Tuning an antibody against a cyanobacterial DUF4332 protein

The antibody Fv covered a patch of helices and loops on a DUF4332 domain-containing protein from Cyanobacteriota. The patch combined exposed backbone, greasy side chains and several charges. Every complex here was modeled, and every outcome was a prediction rather than a measurement.

The target sequence: MHYKPTPHRTNQPQRKGSAPARLKSANWLLSQLPGLSEPDQAKLRSLNITTTHQLLKTAWTATAREALATQLNLHLQHVQKWVALADLARVPSVGCQYNGLLLHAGVATVERLAQLQAGQLHRQILKLQVTMMQRPDLCPNAGEIAHWIQQAKLLVVYERQP

The starting binder: VH: EVQLVESGGGLVQPGGSLRLSCAASGYTISEYGMNWVRQAPGKGLEWVGMILPGANYIRYNQKFKDRFTISVDKSKNTLYLQMNSLRAEDTAVYYCARESKRGYLAYLAYWGQGTLVTVSS VL: DIQMTQSPSSLSASVGDRVTITCRASKTIFFGLAWYQQKPGKAPKLLIYSISNLQSGVPSRFSGSGSGTDFTLTISSLQPEDFATYYCQQGLTLPLTFGQGTKVEIK

Predicted starting complex, target first:
Amino acid sequence: MHYKPTPHRTNQPQRKGSAPARLKSANWLLSQLPGLSEPDQAKLRSLNITTTHQLLKTAWTATAREALATQLNLHLQHVQKWVALADLARVPSVGCQYNGLLLHAGVATVERLAQLQAGQLHRQILKLQVTMMQRPDLCPNAGEIAHWIQQAKLLVVYERQP
Amino acid sequence: EVQLVESGGGLVQPGGSLRLSCAASGYTISEYGMNWVRQAPGKGLEWVGMILPGANYIRYNQKFKDRFTISVDKSKNTLYLQMNSLRAEDTAVYYCARESKRGYLAYLAYWGQGTLVTVSS
Amino acid sequence: DIQMTQSPSSLSASVGDRVTITCRASKTIFFGLAWYQQKPGKAPKLLIYSISNLQSGVPSRFSGSGSGTDFTLTISSLQPEDFATYYCQQGLTLPLTFGQGTKVEIK
């Protein structure tokens, strides 16, 4: 299945008001992804890649990620990380605010996020927040995580449409 | 506009006590992690502690745990630092700072101007 | 506790120079790295959060990079107003910890 973005919003995704069957995939400037340096942004910009949707369009498949890594003279791991962050950020309630947390918790794709149960993911993230971070006060609540999963499911359904 | 204004600094004798205030405006103080950070003259930044008033969650840098107390008066939208048994090495500028609500990481987006505490005989 | 070690502790550079400051964490901090600028007599100012994200109003000559335990702040073309002390800070876990600072002096 080729990447097919939903009809997307501008750089500031809205959390509510969308029709249930037409959730807009959020699109971000690459400068908003955590950990993507300005030198690497400049390399991507030279390839006309400045947004997360453009990155995903260019590097959706494993072969395309390898090609991009070769083009940029970087390890494939770096490109895989950027693509994972960009993919997760498509979920409006996740965005660039929580894409890094999901990746740290072992969730690397919207497709995987859509398959999880909210209670299970919440416990997994809370364990991370308590044992490694000592900031349980910053853990997203179960309702927020259920919202992430619901939006992920909507994006996956749109990608399956002909 | 978010503003933080510290007050209550001054000269105090070793062994004395002092209470610092941080008046917050432009937001409700109970909604954000509030931090105290200090800086001794010519030295770097040192985290003192934090409070999230809405969750009754308070944490201290262990070196201050028994001498310093952080509290909030929600009706005055004001953060406090009570400092007891003061020592010369507590001489510093004390800043209050608000955490950002940008997800799961803590960084300090808003700072007051600081208030100087001098502990000297 | 996670210790943050900056280098160098001070440097001198000319206007227009590229300046690089490094910060090393004693444990992985994932994306939890921020940079602050402090001018004499002023409070610190947040420059960069989440390793590489510029805070609103920060000039694009500032950039952050790195991962895991090793991080870099770069000023691509030093300006006279960049005379300041710079601090890294990890925000992943309590206690919040800062590097010891890097003083940048303009020649």
């Amino acid at each position: 299945m080729h990447y097919k973005p939903t009809p997307h919003r501008t750089n500031q995704p809205q959390r509510k008001g969308s029709a249930p069957a037409r959730l807009k995939s959020a699109n971000w400037l690459l400068s908003q992804l955590p950990g993507l340096s300005e030198p690497d942004q400049a390399k991507l910009r030279s390839l006309n890649i400045t947004t997360t949707h453009q990155l995903l369009k260019t590097a959706w498949t494993a072969t395309a990620r390898e090609a991009l890594a070769t083009q940029l003279n970087l390890h494939l791991q770096h490109v895989q990380k950027w693509v994972a962050l960009a993919d997760l950020a498509r979920v409006p309630s996740v965005g660039c605010q929580y894409n890094g947390l999901l990746l740290h918790a072992g969730v690397a794709t919207v497709e995987r996020l859509a398959q999880l149960q909210a209670g299970q993911l919440h416990r997994q993230i809370l364990k991370l927040q308590v044992t490694m971070m000592q900031r349980p006060d910053l853990c997203p609540n179960a309702g927020e995580i259920a919202h992430w999963i619901q939006q992920a499911k909507l994006l996956v359904v749109y990608e399956r449409q002909p | 506009e978010v503003q933080l204004v510290e007050s209550g600094g001054g000269l105090v004798q070793p062994g004395g006590s002092l209470r610092l205030s941080c008046a917050a405006s432009g937001y409700t103080i109970s909604e954000y992690g509030m931090n105290w950070v200090r800086q001794a003259p010519g030295k770097g930044l040192e985290w003192v502690g934090m409070i999230l008033p809405g969750a009754n969650y308070i944490r201290y840098n262990q070196k201050f745990k028994d001498r310093f107390t952080i509290s909030v008066d929600k009706s005055k939208n004001t953060l406090y630092l009570q400092m007891n048994s003061l020592r010369a090495e507590d001489t510093a500028v004390y800043y209050c700072a608000r955490e950002s609500k940008r997800g799961y990481l803590a960084y300090l987006a808003y700072w007051g101007q600081g208030t100087l505490v001098t502990v000297s005989s | 506790d996670i210790q943050m070690t900056q280098s160098p502790s001070s440097l001198s550079a000319s206007v227009g120079d590229r300046v690089t400051i490094t910060c090393r964490a004693s444990k992985t901090i994932f994306f939890g790295l921020a940079w602050y600028q402090q001018k004499p007599g002023k409070a610190p100012k947040l420059l960069i959060y989440s390793i590489s994200n510029l805070q609103s109003g920060v000039p694009s000559r500032f950039s952050g990079s790195g991962s895991g335990t090793d991080f870099t702040l770069t000023i691509s073309s030093l300006q006279p107003e960049d005379f300041a002390t710079y601090y890294c800070q990890q925000g992943l876990t309590l206690p919040l910890t800062f590097g010891q600072g890097t003083k940048v002096e303009i020649k």

Numbering runs sequentially along each chain. Binder residues are marked heavy or light, and unmarked residues belong to the target. Each candidate was built on the incumbent, the best design so far, and compared with it.

The first candidate combined light Ile29Val and light Thr93Ser. The isoleucine had no steady target contact, while the threonine packed on Met133 and hydrogen-bonded to its backbone. Predicted binding went up, and both substitutions were kept. The valine made no steady contact either, and the serine retained only the packing. Heavy Arg102 gained a backbone hydrogen bond to Gln97, but neither substitution could be credited alone.

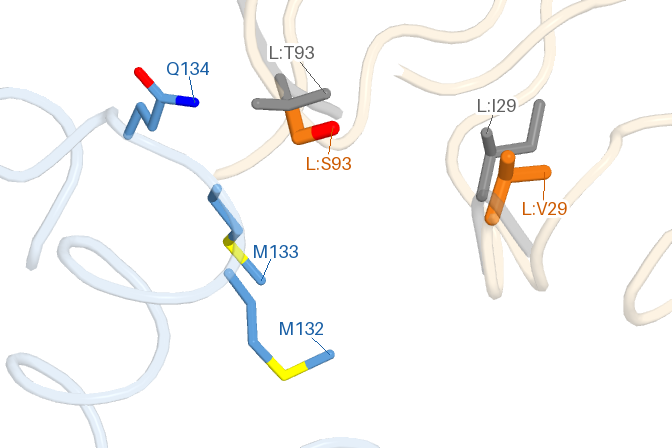
Light Thr93Ser and Ile29Val with target Met132, Met133 and Gln134, showing old side chains in gray, new ones in orange and target residues in blue. These views use one predicted model apiece and draw its polar contacts as dashes; the description keeps to bonds found in a majority of the models.

Light Phe31Asn replaced a ring lying against Pro34, Lys81, Leu85, Gly100 and Leu103. Swapped into the incumbent, it severely impaired predicted binding and was dropped. The complex could not be modeled with confidence. A small polar amide probably suited this largely nonpolar surface poorly.

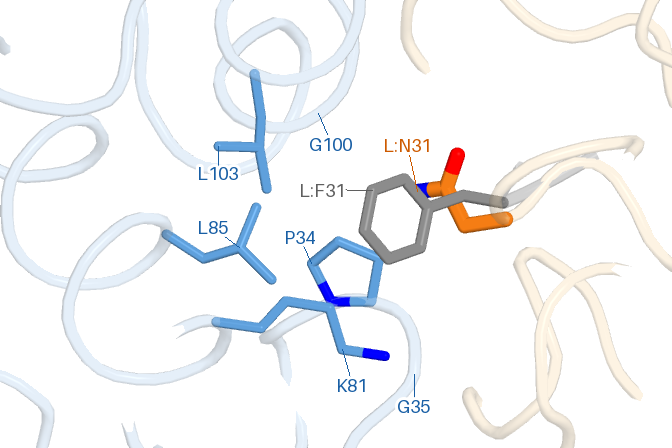
Light Phe31Asn, laid onto the earlier design's pose, with target Pro34, Lys81, Leu85, Gly100 and Leu103.

Heavy Leu52Asn changed a residue that packed on Asp137. It helped predicted binding, and this candidate became the incumbent. The asparagine kept the packing and added a hydrogen bond to Asp137. An amide can donate such a bond and leucine's side chain cannot, which likely explained the gain.

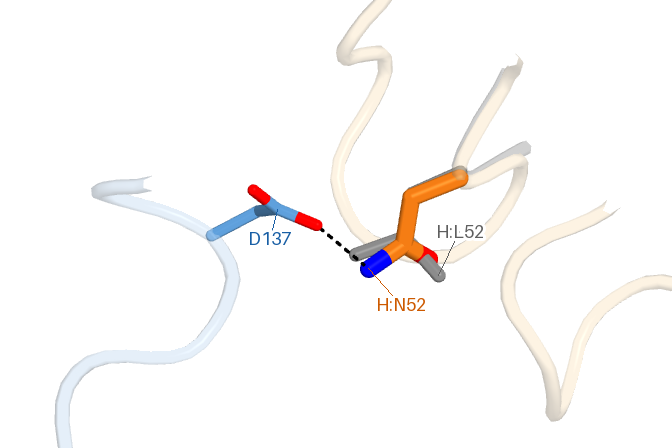
Heavy Leu52Asn with target Asp137.

Heavy Gly33Ala came with heavy Ala55Lys. The glycine had no steady contact, and the alanine only grazed Asp137. Predicted binding was flat, so the incumbent stayed. The new alanine brushed Arg135 and the lysine packed on Asp137, though without a salt bridge. Meanwhile, heavy Met50 lost its packing on Arg135.

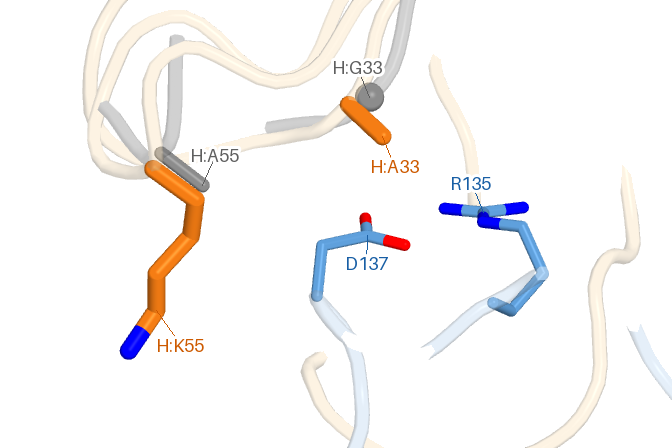
Heavy Ala55Lys and Gly33Ala with target Arg135 and Asp137.

Heavy Tyr57Trp was paired with heavy Arg102Ser. The tyrosine hydrogen-bonded to the Gln134 backbone and rested on Pro136 and Asp137, while the arginine only skimmed Gln97. The pair did not alter predicted binding and was set aside. Tryptophan lost the hydrogen bond but spread from Gln134 to Asp137, perhaps an even trade. The serine stayed at the fringe of Gln97.

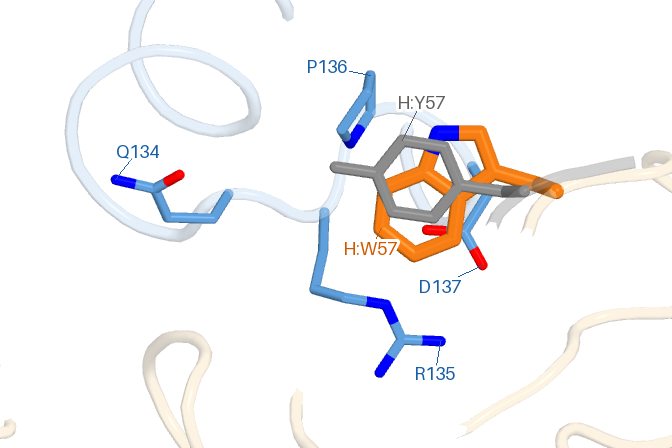
Heavy Tyr57Trp with target Gln134, Arg135, Pro136 and Asp137.

Heavy Tyr57Trp then accompanied light Phe31Tyr, changing the rings on the Gln134 loop and on the surface around Pro34 and Leu85. The combination was neutral for predicted binding and was not kept. Tryptophan packed as before. The new tyrosine covered Pro34, Gly35, Leu85 and Gly100 but not Lys81 or Leu103, and light Leu94 lost a backbone hydrogen bond to Gln134. Retaining a ring at light 31 apparently preserved enough nonpolar cover.

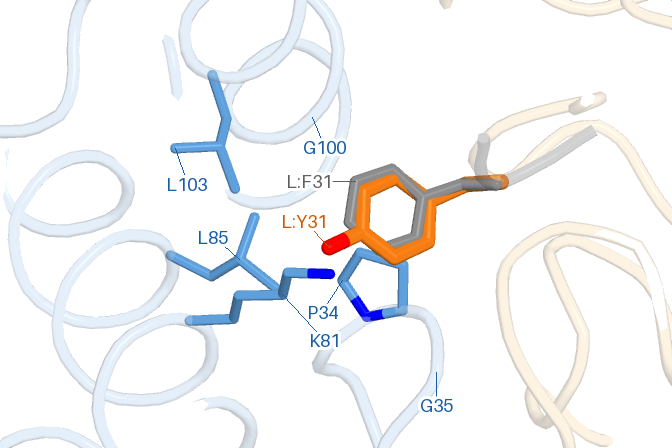
Light Phe31Tyr with target Pro34, Gly35, Lys81, Leu85, Gly100 and Leu103.

Heavy Arg102Gly removed a long, charged side chain from a residue that hardly met Gln97. Predicted binding stayed level, and the incumbent remained. Glycine made the same faint contact, suggesting that the arginine side chain had contributed little.

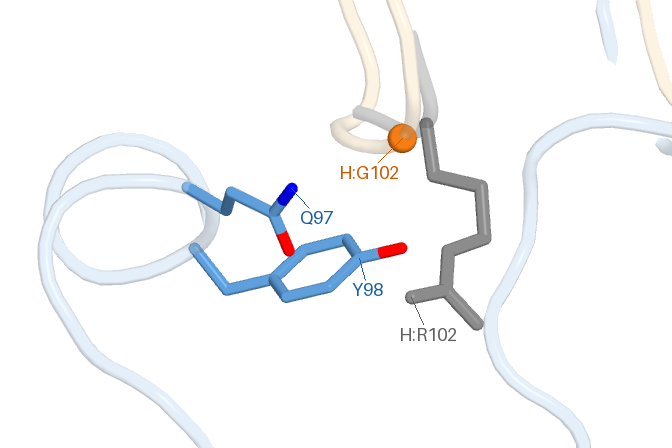
Heavy Arg102Gly with target Gln97 and Tyr98.

Light Phe31Leu exchanged the ring on Pro34, Leu85 and their neighbors for a branched hydrocarbon. It left predicted binding unchanged and was not adopted. Leucine packed only on Pro34, while light Leu92 picked up His104. With so much packing gone, the contacts did not fully explain the result, though aromaticity seemed optional.

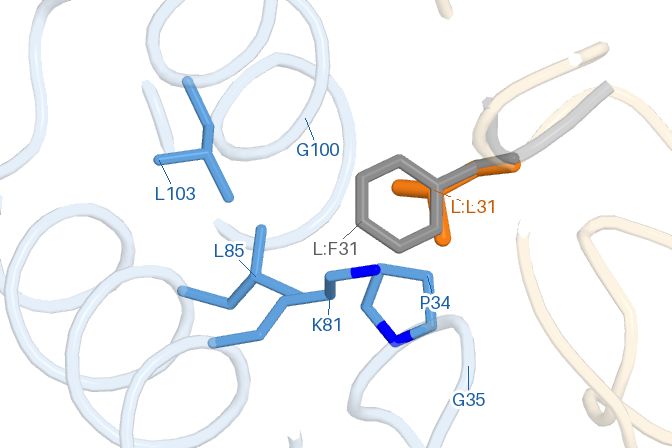
Light Phe31Leu with target Pro34, Lys81, Leu85, Gly100 and Leu103.

Heavy Ala106Val enlarged a residue at the edge of Arg135. It was predicted to be binding-neutral, and the alanine stayed. Valine merely brushed Arg135 and Leu138, probably too lightly to matter, and light Phe31 slipped off Leu103.

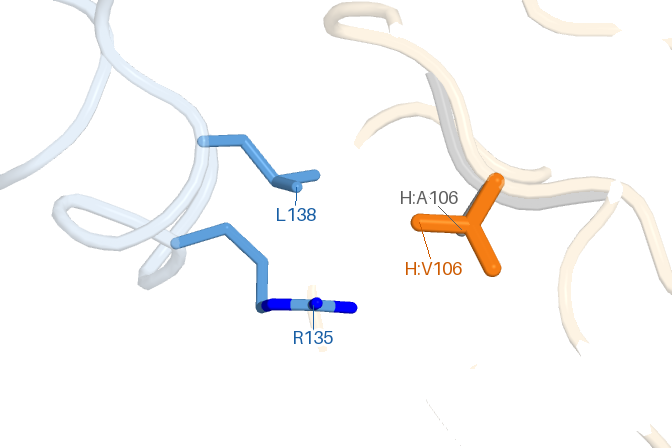
Heavy Ala106Val with target Arg135 and Leu138.

Heavy Glu99Ser and light Phe30Trp changed a salt-bridge partner of Arg135 and a ring that packed on His104. Predicted binding was flat, and neither was carried forward. Serine made no steady contact, whereas tryptophan reached His104, Leu128, Met132 and Met133. Other contacts shifted too, including the loss of heavy Met50 from Arg135. The broader packing may have offset the missing salt bridge, but neither substitution was tried alone.

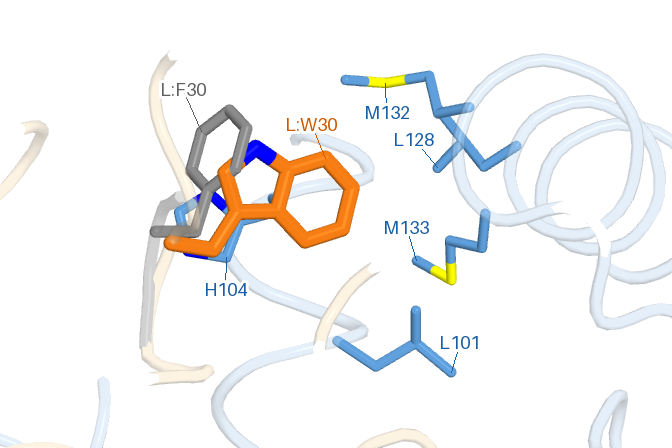
Light Phe30Trp with target Leu101, His104, Leu128, Met132 and Met133.

Light Phe31Ser shrank the side chain spanning Pro34, Lys81, Leu85, Gly100 and Leu103. It impaired predicted binding and was discarded. Serine touched only Pro34, and light Asn53 lost hydrogen bonds to the Ser31 and Leu33 backbones, despite new packing elsewhere on His104 and Met132. Leucine had also reached only Pro34 without a penalty, so nonpolar bulk probably mattered more than the particular contacts.

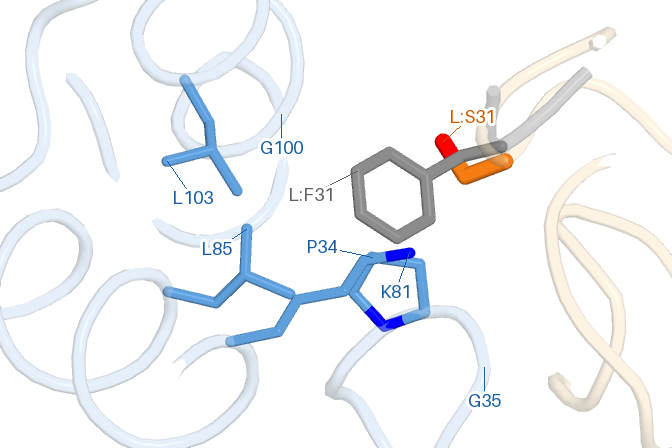
Light Phe31Ser with target Pro34, Lys81, Leu85, Gly100 and Leu103.

Heavy Ala55Arg put a positive charge where alanine had just grazed Asp137. It was neutral for predicted binding, so the incumbent stood. Arginine packed on Asp137 and hydrogen-bonded to its backbone. Like lysine, it formed no salt bridge, which may be why the charge brought no benefit.

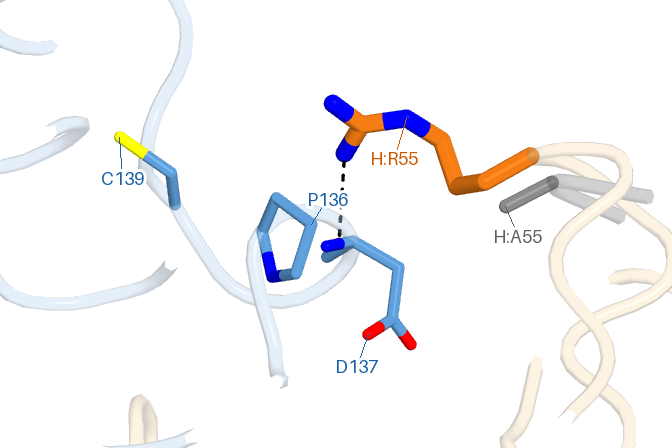
Heavy Ala55Arg with target Pro136, Asp137 and Cys139.

Heavy Tyr57Phe and light Leu94Asn both concerned the Gln134 loop. The tyrosine bonded to that residue's backbone and lay on Pro136 and Asp137. The leucine packed on Gln134 and Arg135, its backbone bonding to Met133 and Gln134. Predicted binding held level, and the pair was passed over. Phenylalanine lost the hydrogen bond but packed from Arg135 to Asp137, while asparagine still bonded to Met133 and Gln134 and touched Arg135. The tyrosine hydroxyl looked dispensable, at least in this pairing.

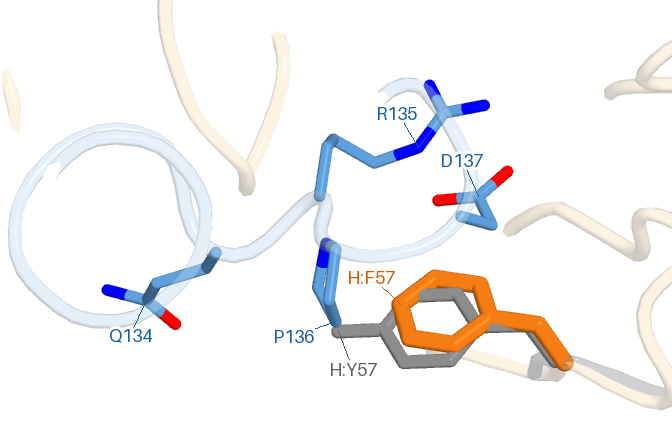
Heavy Tyr57Phe with target Gln134, Arg135, Pro136 and Asp137.

Light Ser93Ile placed a larger, nonpolar side chain where serine packed on Met133. It did not alter predicted binding and was left out. Isoleucine added Met132, and light Leu92 gained His104. The contacts gave no clear reason why this extra packing earned nothing.

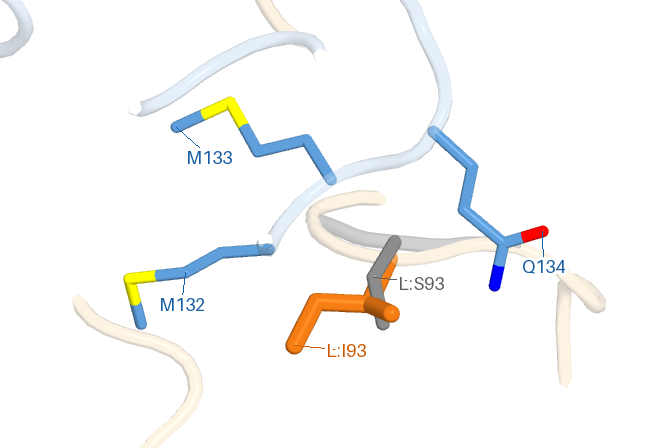
Light Ser93Ile with target Met132, Met133 and Gln134.

Heavy Ala55Lys returned with light Val29Ile. The alanine had scarcely touched Asp137, and the valine had no steady contact. The pair was predicted to be binding-neutral and was not retained. Lysine again packed on Asp137, and the restored isoleucine stayed off the target, hinting that valine was not essential at light 29.

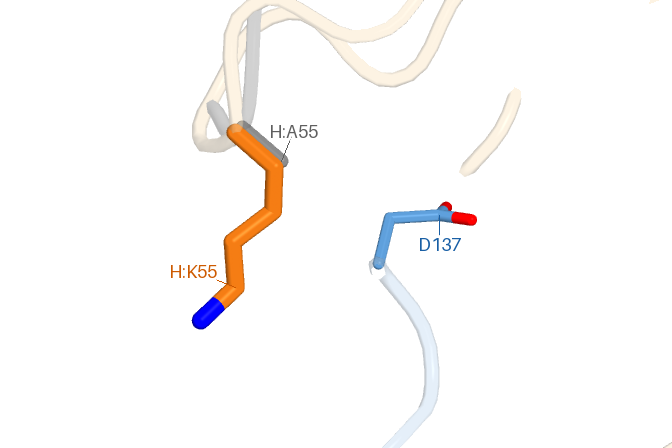
Heavy Ala55Lys with target Asp137.

Heavy Ala106Pro introduced a rigid residue where alanine skimmed Arg135. Predicted binding was flat, and the incumbent stayed. Proline packed on Leu138, and heavy Leu105 reached Met133. Heavy Tyr104 exchanged its hydrogen bond to the Leu101 backbone for bonds to Gln97 and His104. The loop seemed to have found a different but comparable fit.

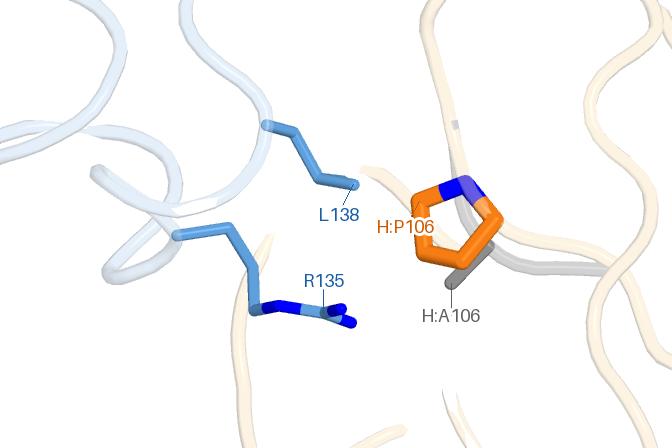
Heavy Ala106Pro with target Arg135 and Leu138.

The best design carried light Ile29Val, light Thr93Ser and heavy Leu52Asn. Its interface was modeled with confidence, and its predicted binding was far better than that of the starting binder.

The final binder: VH: EVQLVESGGGLVQPGGSLRLSCAASGYTISEYGMNWVRQAPGKGLEWVGMINPGANYIRYNQKFKDRFTISVDKSKNTLYLQMNSLRAEDTAVYYCARESKRGYLAYLAYWGQGTLVTVSS VL: DIQMTQSPSSLSASVGDRVTITCRASKTVFFGLAWYQQKPGKAPKLLIYSISNLQSGVPSRFSGSGSGTDFTLTISSLQPEDFATYYCQQGLSLPLTFGQGTKVEIK

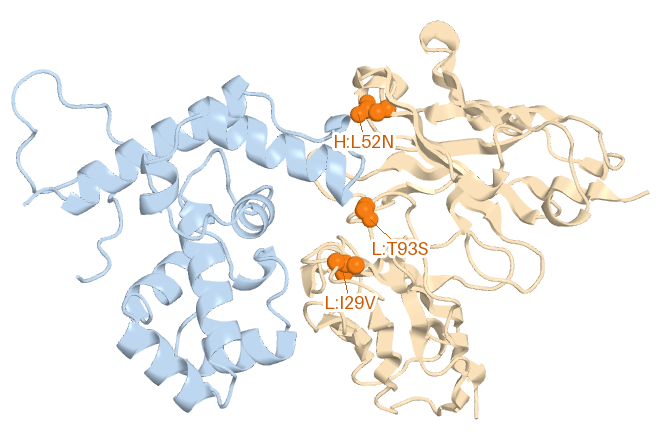
The whole final complex, with the target in pale blue, the binder in pale orange and side chains that differ from the start as orange spheres.

The predictions favored a sizable, mostly nonpolar side chain at light 31, facing Pro34 and Leu85, and asparagine at heavy 52 to hydrogen-bond with Asp137. Aromatic rings at heavy 57 all sat comfortably over Pro136. Heavy Glu99 paired with Arg135 and light Phe30 packed on His104, though their separate worth remained unknown.

The rest of the modeled interface rested on heavy Tyr104 against Gly100, Leu101 and Met133, light 50 to 53 along the backbone from Ser31 to Leu36, and light 92 to 94 beside Met133 to Arg135. Positive charge at heavy 55 and changes at heavy 102 or 106 offered no predicted gain. The clearest thing to avoid, by these predictions, was a small polar residue at light 31.